# Substitutions in a nanobody against the cyanobacterial methylmalonic aciduria and homocystinuria type D protein

The surface that the starting nanobody covered on this target was a helical face joined to a neighbouring loop. The target was the methylmalonic aciduria and homocystinuria type D protein from Cyanophyceae, possibly as a single domain. Structures and binding outcomes alike were computed, and none was measured at the bench. Residues are numbered sequentially along each chain, not by an antibody scheme.

Target sequence: MQYSIHPPTPFLLRHRDKLLPEWSCSIGSVLVMLQHSGCSLVKRTDTTEARKNQLRQNFLALADKIAACLHGSGHWADVFDPKTGLPIYSKPGILELDDVAVVCACLGYDTVQVEGCSVIVHPTWGTAVYPSVVVASADPERVQRVVNSLMVGGWVENISLRRERSEYHHSFKGCGSLIQ

Starting nanobody sequence: EVQLVESGGGLVQPGGSLRLSCAASGVIDNIRLVGWFRQAPGKGREFVATHFKIDGEDRTNYADSVKGRFTISRDNAGNSVYLQMNSLRAEDTAVYYCLFVRSPYSREYGHGGYWGQGTQVTVSS

The predicted pose of the binder on its target:
Amino acid sequence: MQYSIHPPTPFLLRHRDKLLPEWSCSIGSVLVMLQHSGCSLVKRTDTTEARKNQLRQNFLALADKIAACLHGSGHWADVFDPKTGLPIYSKPGILELDDVAVVCACLGYDTVQVEGCSVIVHPTWGTAVYPSVVVASADPERVQRVVNSLMVGGWVENISLRRERSEYHHSFKGCGSLIQ
Amino acid sequence: EVQLVESGGGLVQPGGSLRLSCAASGVIDNIRLVGWFRQAPGKGREFVATHFKIDGEDRTNYADSVKGRFTISRDNAGNSVYLQMNSLRAEDTAVYYCLFVRSPYSREYGHGGYWGQGTQVTVSS
Repeated sequence: MQYSIHPPTPFLLRHRDKLLPEWSCSIGSVLVMLQHSGCSLVKRTDTTEARKNQLRQNFLALADKIAACLHGSGHWADVFDPKTGLPIYSKPGILELDDVAVVCACLGYDTVQVEGCSVIVHPTWGTAVYPSVVVASADPERVQRVVNSLMVGGWVENISLRRERSEYHHSFKGCGSLIQ
Repeated sequence: EVQLVESGGGLVQPGGSLRLSCAASGVIDNIRLVGWFRQAPGKGREFVATHFKIDGEDRTNYADSVKGRFTISRDNAGNSVYLQMNSLRAEDTAVYYCLFVRSPYSREYGHGGYWGQGTQVTVSS
């Protein structure tokens, strides 16, 4: 599992009242979580739907722990259900969150179009990726401290800063298609 | 609709004590967090104290301004939450609100947070 913590995207700032109508404060941070699905999630089959549901349950369990710590510290936090795009701790608004759009805005990953749907292309997992989103009123540093307190043991990879800095110097291997 | 009712507010001298109570009017299954917030005139609602569970482990958290003076507690049934306020100061004057938050994984999941109507605490010097 990978995660990254970002300041709020322009879309989230512009549309907070439609996404989170009960919130009386600004979104201060976005937590993106990515799970390796073990298979491409492009096609809708019984196998891929069962895998998505398992990954959704894994996310919701972990996100509830993160939200509990943030709520326990007096911050607003909500978890967007990856299945519905709606918040689970407050009254839903009229707008559903698109997790793919959030990942693209925060991480700059490519997408492919498959039958009218946008699918994330993860740099190492390809289309075998399940995205999910948490928002909080706390700033990214506060959210990082909460995540650090819950995720001792290294089974969750932070990609917020390490990817941007370390991969820049090692990304060129003499193939013209790898210019970044 | 379940309602939260606060009680135990009032007027007290500096250095005095009060005990706030908050009770739910019905059953709220799978409560993972209870807490107290306060709002002074002309200010936003601020965090005071929480009691919450992570992985079956109980935790408490306090605002720095109240640590060592205030104690949050919860009854065994989990339907009531209390705030013992000792060594009260003029700056503690506010309307105090209780909060209950339920786990999103309850089969009876609906609205996740419940707020009380508030109880006034006044510390006069």

The helical part of the site offered the target's Leu60, Asp64, Ala68, His71 and Gly72, a mixture of greasy patches, one acidic group and exposed backbone. The loop contributed Ile88 and Tyr89. In the starting design, Arg32 in CDR1 paired with the target's Asp64, Thr50 and Phe52 in CDR2 lay against Gly72, and CDR3 reached Asp64, Ile88 and Tyr89 through Pro104 and Tyr105. This design was the first parent sequence.

## Threonine in place of Pro104, serine in place of Gly112

These two CDR3 substitutions left predicted binding essentially unchanged, and the parent sequence was retained. Pro104 had packed against the target's Asp64, Ile88 and Tyr89, whereas Thr104 made only slight contact with Ile88. Ser112 gained packing and hydrogen bonds at Tyr89, where glycine had made little contact. The gains at one position may have offset the losses at the other.

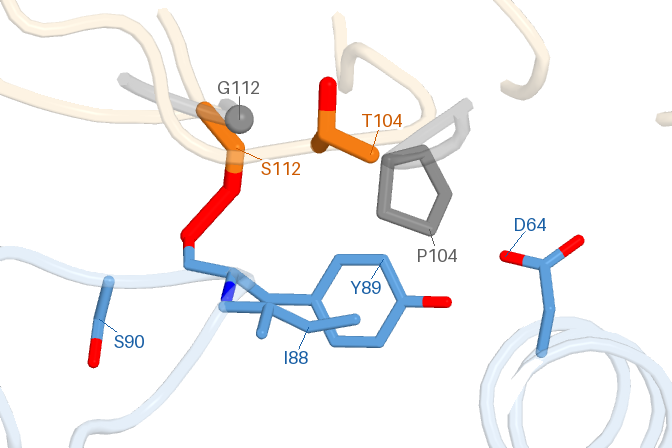
Close-up of threonine at 104 and serine at 112, with the target's Asp64, Ile88, Tyr89 and Ser90; the old side chains are gray, the new ones orange and the target's residues blue. Each close-up shows one of several predicted models, with close polar atoms joined by dashes; the text counts only contacts that most of the models share.

## Threonine in place of Arg32, serine in place of Asp55

With threonine at 32 in CDR1 and serine at 55 in CDR2, predicted affinity fell, and the variant was set aside. In the parent sequence, Arg32 formed a salt bridge with the target's Asp64 and hydrogen bonds to His71 and Tyr89, while Asp55 formed a salt bridge with Lys65. The variant's own pose was too uncertain to compare. Both replacements are uncharged, so neither salt bridge could have been kept, which probably contributed.

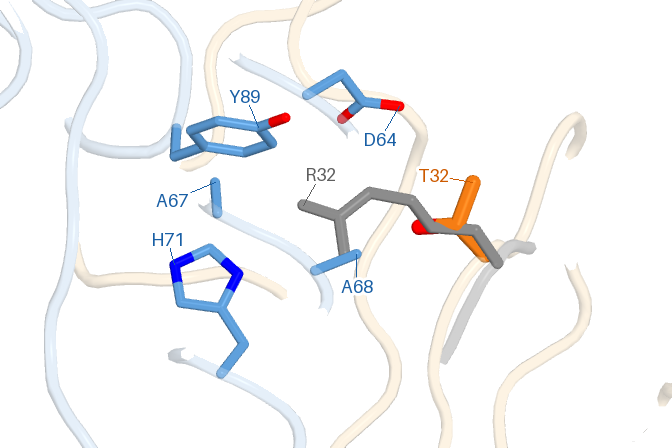
Close-up of threonine at 32, laid onto the earlier design's pose, with the target's Asp64, Ala67, Ala68, His71 and Tyr89.

## Histidine in place of Thr50 and of Tyr109

Histidine at both positions was predicted to be severely damaging, so the parent sequence stood. Thr50, in CDR2, had packed on the target's Gly72 and used its side chain to hydrogen-bond that residue's backbone. Tyr109, in CDR3, had no steady contact with the target. No reliable pose emerged for the variant; the larger histidine may have fitted poorly at position 50.

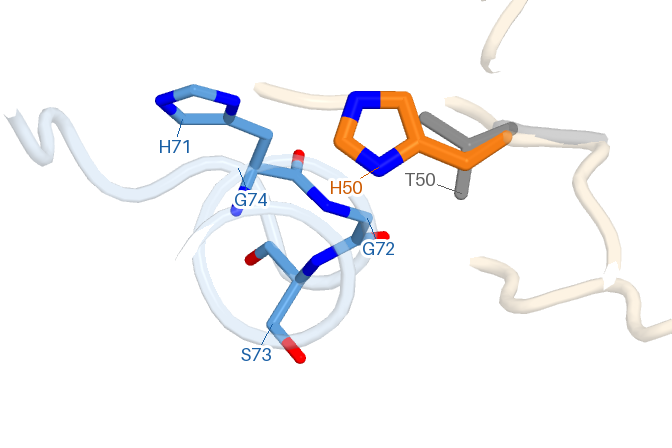
Close-up of histidine at 50, laid onto the earlier design's pose, with the target's His71, Gly72, Ser73 and Gly74.

## Arginine in place of Phe52, asparagine in place of Tyr105

This variant, altered in CDR2 and CDR3, was expected to be a far weaker binder and was not carried forward. Phe52 had packed on the target's Ala68 and Gly72. Tyr105 had packed on Leu60, Ala61 and Asp64, with hydrogen bonds to the backbone of the first two. The model gave no dependable placement for either new side chain. Exchanging an aromatic ring for a charged chain beside Ala68 may have been costly, but the pair was not separated.

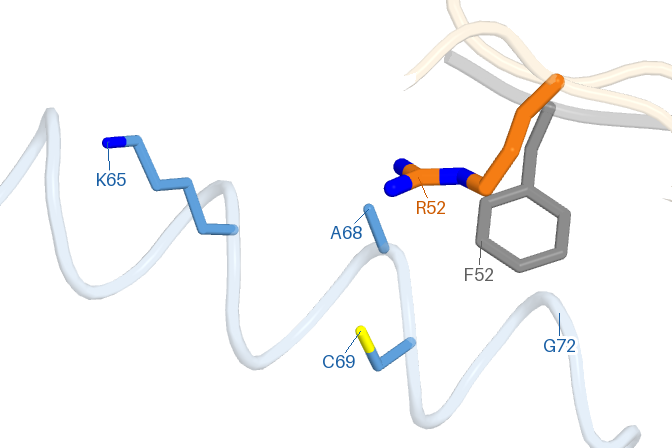
Close-up of arginine at 52, laid onto the earlier design's pose, with the target's Lys65, Ala68, Cys69 and Gly72.

## Alanine in place of Arg107, arginine in place of His111

The modelled interface improved greatly with these two CDR3 substitutions, and the variant became the new parent sequence. Neither original residue had held a steady contact. Arg111 formed a salt bridge with the target's Glu22 and packed on Lys91, while Ala107 only grazed Asp81. Elsewhere, the binder's Gly113 gained a backbone hydrogen bond with Tyr89 and its Trp115 packed on Trp76, although Phe52, Asp55 and Tyr105 each lost some packing. The new pairing of opposite charges is a plausible source of the gain, but the removal of Arg107 was not tested alone.

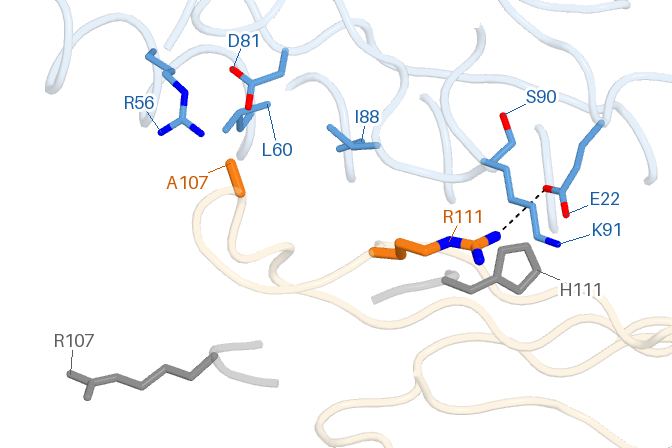
Close-up of arginine at 111 and alanine at 107, with the target's Glu22, Arg56, Leu60, Asp81, Ile88, Ser90 and Lys91.

## Phenylalanine in place of Thr50, glutamate in place of Gly113

Predicted affinity fell sharply for this pair, and the parent sequence was kept. Thr50 had still been hydrogen-bonded to the backbone of the target's Gly72, and Gly113, in CDR3, had shared a backbone hydrogen bond with Tyr89. The variant's contacts could not be read with confidence. Phenylalanine is bulkier than threonine and has no side-chain group to replace the lost hydrogen bond, which may explain part of the result.

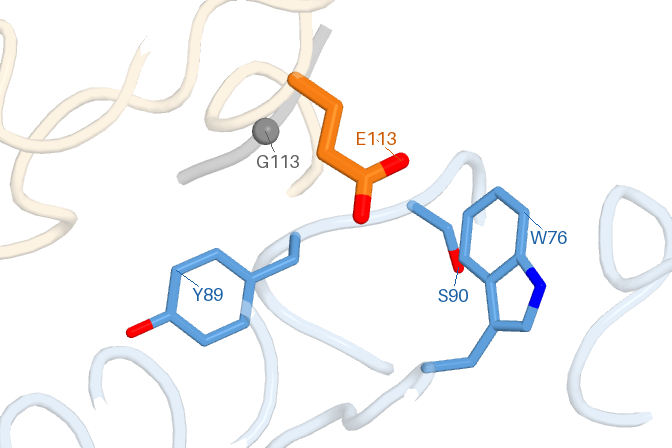
Close-up of glutamate at 113, with the target's Trp76, Tyr89 and Ser90.

## Isoleucine in place of Leu33, tyrosine in place of Arg111

Here predicted binding was greatly reduced, and the variant was dropped. Leu33, in CDR1, had packed on the target's His71, and isoleucine is a close relative of leucine. Arg111 had carried the salt bridge to Glu22 and the packing on Lys91. Tyrosine has no positive charge with which to maintain that salt bridge, a likely factor, though the uncertain pose leaves the share of each substitution open.

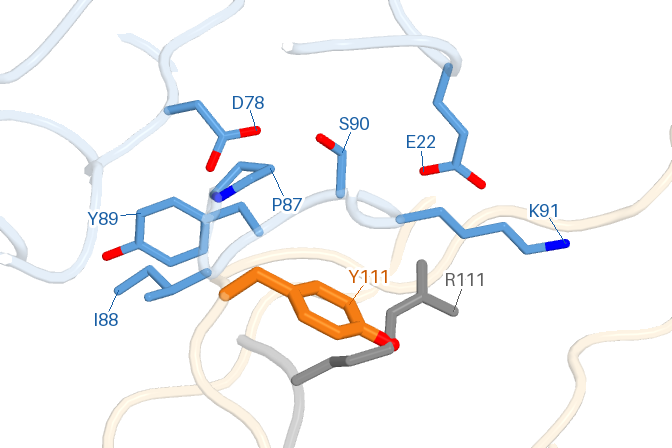
Close-up of tyrosine at 111, laid onto the earlier design's pose, with the target's Glu22, Asp78, Pro87, Ile88, Tyr89, Ser90 and Lys91.

## Asparagine in place of Tyr105, tyrosine in place of Gly112

Together, these CDR3 substitutions were predicted to be advantageous, and the variant replaced the parent sequence. Tyr105 had been packing on the target's Ile88, whereas Asn105 made no steady contact. Tyr112 kept glycine's backbone hydrogen bond with Ile88 and added packing on Ile88 and Tyr89. The binder's Tyr109 also gained packing on Arg56 and a hydrogen bond to Lys83, while Gly113 lost its bond with Tyr89. The new aromatic surface at 112 probably helped, and it may have compensated for the loss at 105.

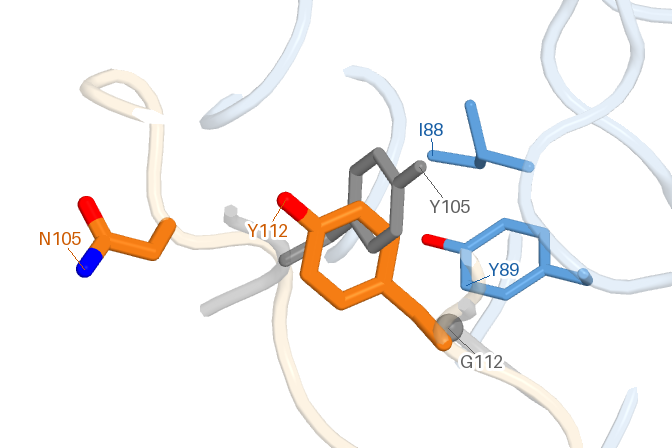
Close-up of tyrosine at 112 and asparagine at 105, with the target's Ile88 and Tyr89.

## Isoleucine in place of Arg32, methionine in place of Tyr112

This pair was expected to give a much weaker binder, and the parent sequence remained in place. Ile32 made only marginal contact with the target's Ala68, having lost arginine's salt bridge with Asp64 and its hydrogen bonds to His71 and Tyr89. Met112 still packed on Ile88 and Tyr89 but lost the backbone hydrogen bond. Tyr109 also lost its contacts with Lys83. An uncharged, nonpolar side chain cannot pair with Asp64, which fits the direction of the change.

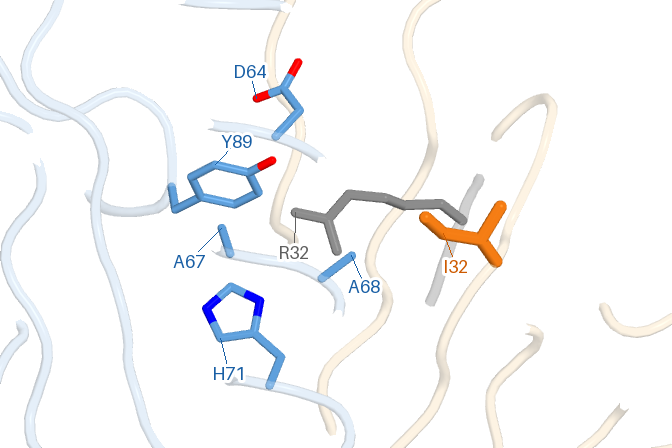
Close-up of isoleucine at 32, with the target's Asp64, Ala67, Ala68, His71 and Tyr89.

## Tyrosine in place of Leu33, glutamine in place of Tyr112

The modelled interface deteriorated markedly, and the variant was rejected. Tyr33 packed on the target's His71 and Tyr89 and hydrogen-bonded His71, apparently more than leucine had offered. Gln112, however, left Ile88 and Tyr89 for Trp76. Because the whole binder adopted a different pose, these local contacts do not explain the result.

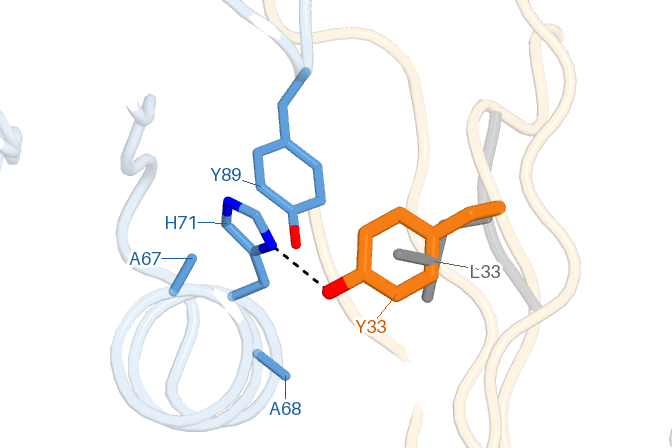
Close-up of tyrosine at 33, with the old binder laid onto the new pose and the target's Ala67, Ala68, His71 and Tyr89.

## Phenylalanine in place of Tyr109 and of Tyr112

Predicted affinity fell, though less drastically than in the preceding variant, and the parent sequence was retained. Phe112 preserved all of tyrosine's contacts with the target's Ile88 and Tyr89. Phe109 still packed on Arg56 and Lys83 but lost the hydrogen bond to Lys83 and the packing on Thr84. The missing hydroxyl at 109 is the more visible loss, although both tyrosines had changed.

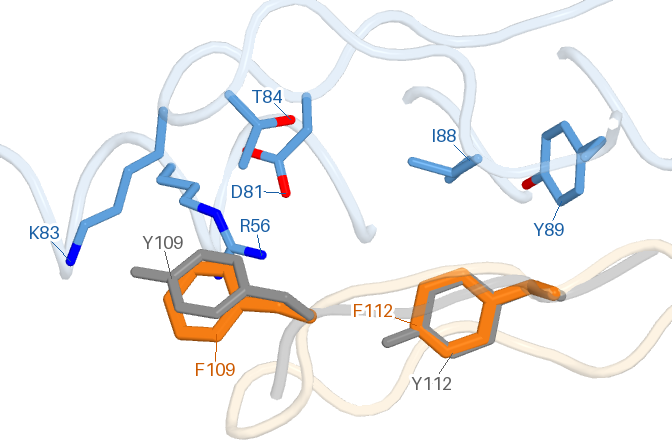
Close-up of phenylalanine at 109 and 112, with the target's Arg56, Asp81, Lys83, Thr84, Ile88 and Tyr89.

## Tyrosine in place of Arg32, glutamine in place of Tyr112

Predicted binding was again greatly reduced, and nothing was carried forward. Tyr32 packed on the target's Ala68 and Tyr89 and kept a hydrogen bond to His71, but it lost the salt bridge with Asp64. Gln112 retained only packing on Tyr89. New contacts from Phe47, Phe52 and Asp55 evidently did not compensate. The loss of positive charge at 32 and of the aromatic ring at 112 may both have mattered.

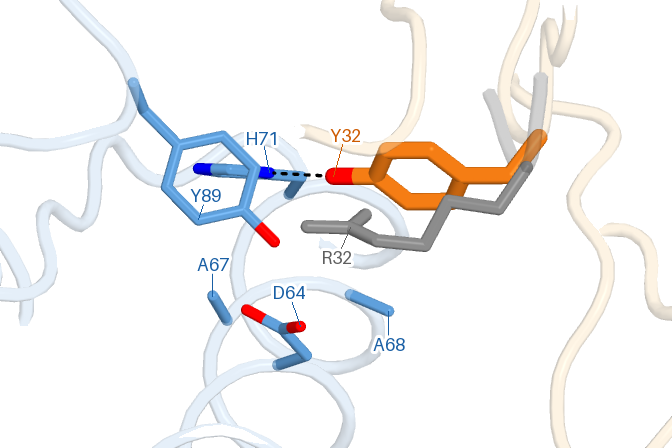
Close-up of tyrosine at 32, with the target's Asp64, Ala67, Ala68, His71 and Tyr89.

## Tyrosine in place of Arg32, glutamate in place of Ser106

This combination was predicted to be strongly damaging, leaving the parent sequence as it was. Tyr32 made the same contacts as in the preceding variant, again without the salt bridge to the target's Asp64. In CDR3, Ser106 had packed on Gln57 and used its backbone to hydrogen-bond Arg56; Glu106 kept neither contact. Asp55 gained a salt bridge with Lys65. The lost charge pairing at Asp64 probably contributed, but Ser106 cannot be judged separately.

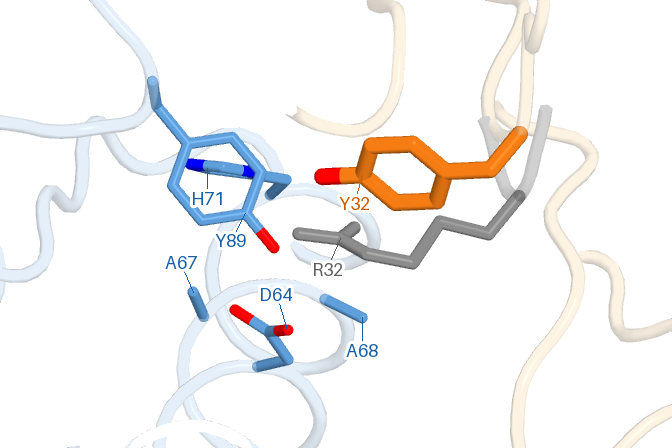
Close-up of tyrosine at 32, shown with the target's Asp64, Ala67, Ala68, His71 and Tyr89.

## Lysine in place of Arg32, serine in place of Thr50

Although both substitutions were conservative, the variant was expected to be a far weaker binder and was discarded. Lys32 preserved the salt bridge with the target's Asp64 and the hydrogen bond to Tyr89, but lost the one to His71. Ser50 reproduced threonine's contacts with Gly72. Tyr109 lost its hydrogen bond to Lys83. These modest differences do not account for so large a fall.

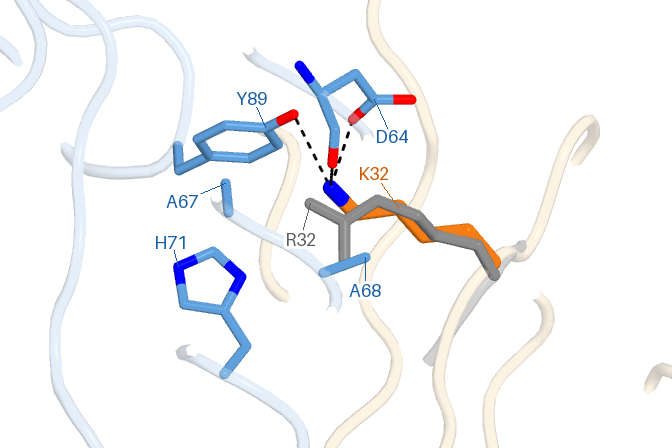
Close-up of lysine at 32, with the target's Asp64, Ala67, Ala68, His71 and Tyr89.

## Arginine in place of Pro104, leucine in place of Gly110

These CDR3 substitutions caused a large drop in predicted affinity, and the parent sequence was kept. Arg104 gained a hydrogen bond to the target's Gln57 and packing on Leu60, but gave up proline's contact with Ile88. Leu110 made no steady contact. Ser103 lost its hydrogen bond to Asp64, and Tyr109 lost its contacts with Arg56 and Lys83. The disturbance of neighbouring CDR3 contacts may have outweighed what Arg104 gained.

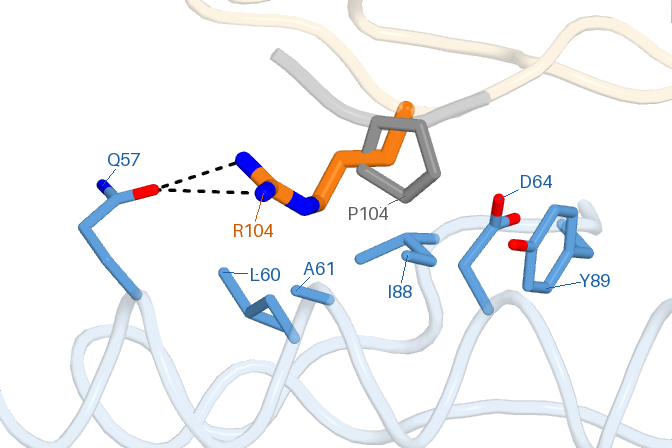
Close-up of arginine at 104, with the target's Gln57, Leu60, Ala61, Asp64, Ile88 and Tyr89.

## Serine in place of Asp29, isoleucine in place of Val101

Predicted binding was improved, and this variant became the parent sequence. Position 29, in CDR1, made no steady contact before or after. In CDR3, Val101 had packed on the target's Tyr89, while Ile101 packed on both His71 and Tyr89. Gly113 regained its backbone hydrogen bond with Tyr89, although Arg111 lost its salt bridge with Glu22. Isoleucine's slightly larger nonpolar side chain may have favoured the fit, but any effect of Ser29 remains unresolved.

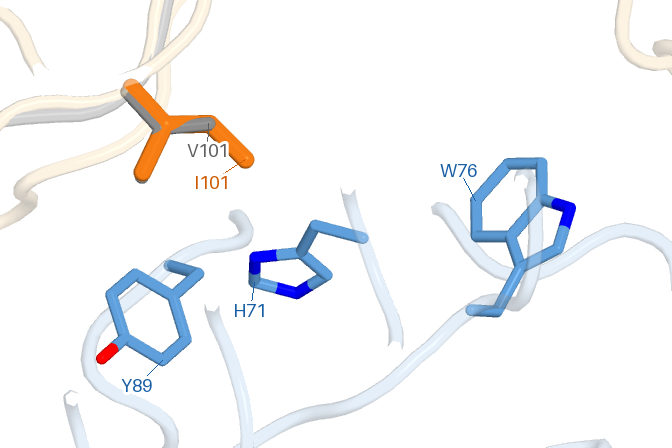
Close-up of isoleucine at 101, with the target's His71, Trp76 and Tyr89.

## Glycine in place of Phe52, phenylalanine in place of Ile54

The modelled interface deteriorated severely after these CDR2 substitutions, and the parent sequence stood. Gly52 lost the packing on the target's Gly72. Phe54 stayed against Ala68 but no longer reached Cys69. Arg111 recovered its salt bridge with Glu22, evidently without rescuing the variant. Removal of the aromatic side chain at 52 is a likely contributor.

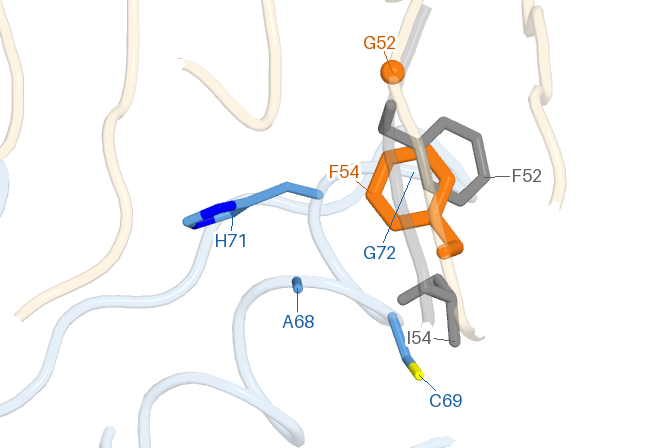
Close-up of phenylalanine at 54 and glycine at 52, with the target's Ala68, Cys69, His71 and Gly72.

## The final design

The best design overall was the variant with Ser29 and Ile101, which also carried Asn105, Ala107, Arg111 and Tyr112. It was predicted to bind far better than the starting nanobody.

Final nanobody sequence: EVQLVESGGGLVQPGGSLRLSCAASGVISNIRLVGWFRQAPGKGREFVATHFKIDGEDRTNYADSVKGRFTISRDNAGNSVYLQMNSLRAEDTAVYYCLFIRSPNSAEYGRYGYWGQGTQVTVSS

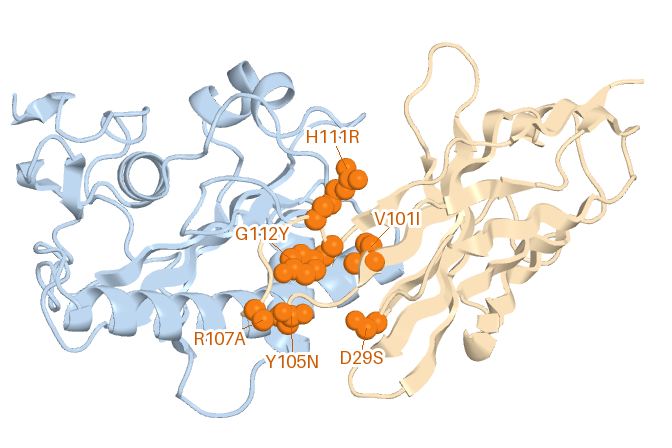
The whole final complex, with the target pale blue, the binder pale orange and the side chains that differ from the start shown as orange spheres.

## What this target wants from a binder

The predictions favor a binder that meets the target's Asp64 with arginine at position 32. Threonine, isoleucine and tyrosine there all accompanied losses, as did lysine despite keeping the salt bridge, so charge alone may not suffice; every one of these was tested with a second substitution. At position 50, a small side chain that hydrogen-bonds the backbone of Gly72 seems suitable. Histidine and phenylalanine are best avoided, while serine remains unresolved. An aromatic residue at 52 is favored over arginine or glycine.

In CDR3, a nonpolar side chain at 101 suits His71 and Tyr89, and tyrosine at 112 suits Ile88 and Tyr89. Methionine and glutamine at 112 appeared only in weaker predicted binders, and phenylalanine there kept the contacts. Tyrosine at 109 is preferred for its reach to Arg56 and Lys83. Arginine at 111 arrived with a large predicted gain, yet its salt bridge with Glu22 was absent from the final design, so that contact does not look essential. Changes at 33, 104 and 106 call for caution, because none improved the prediction and none was tested alone.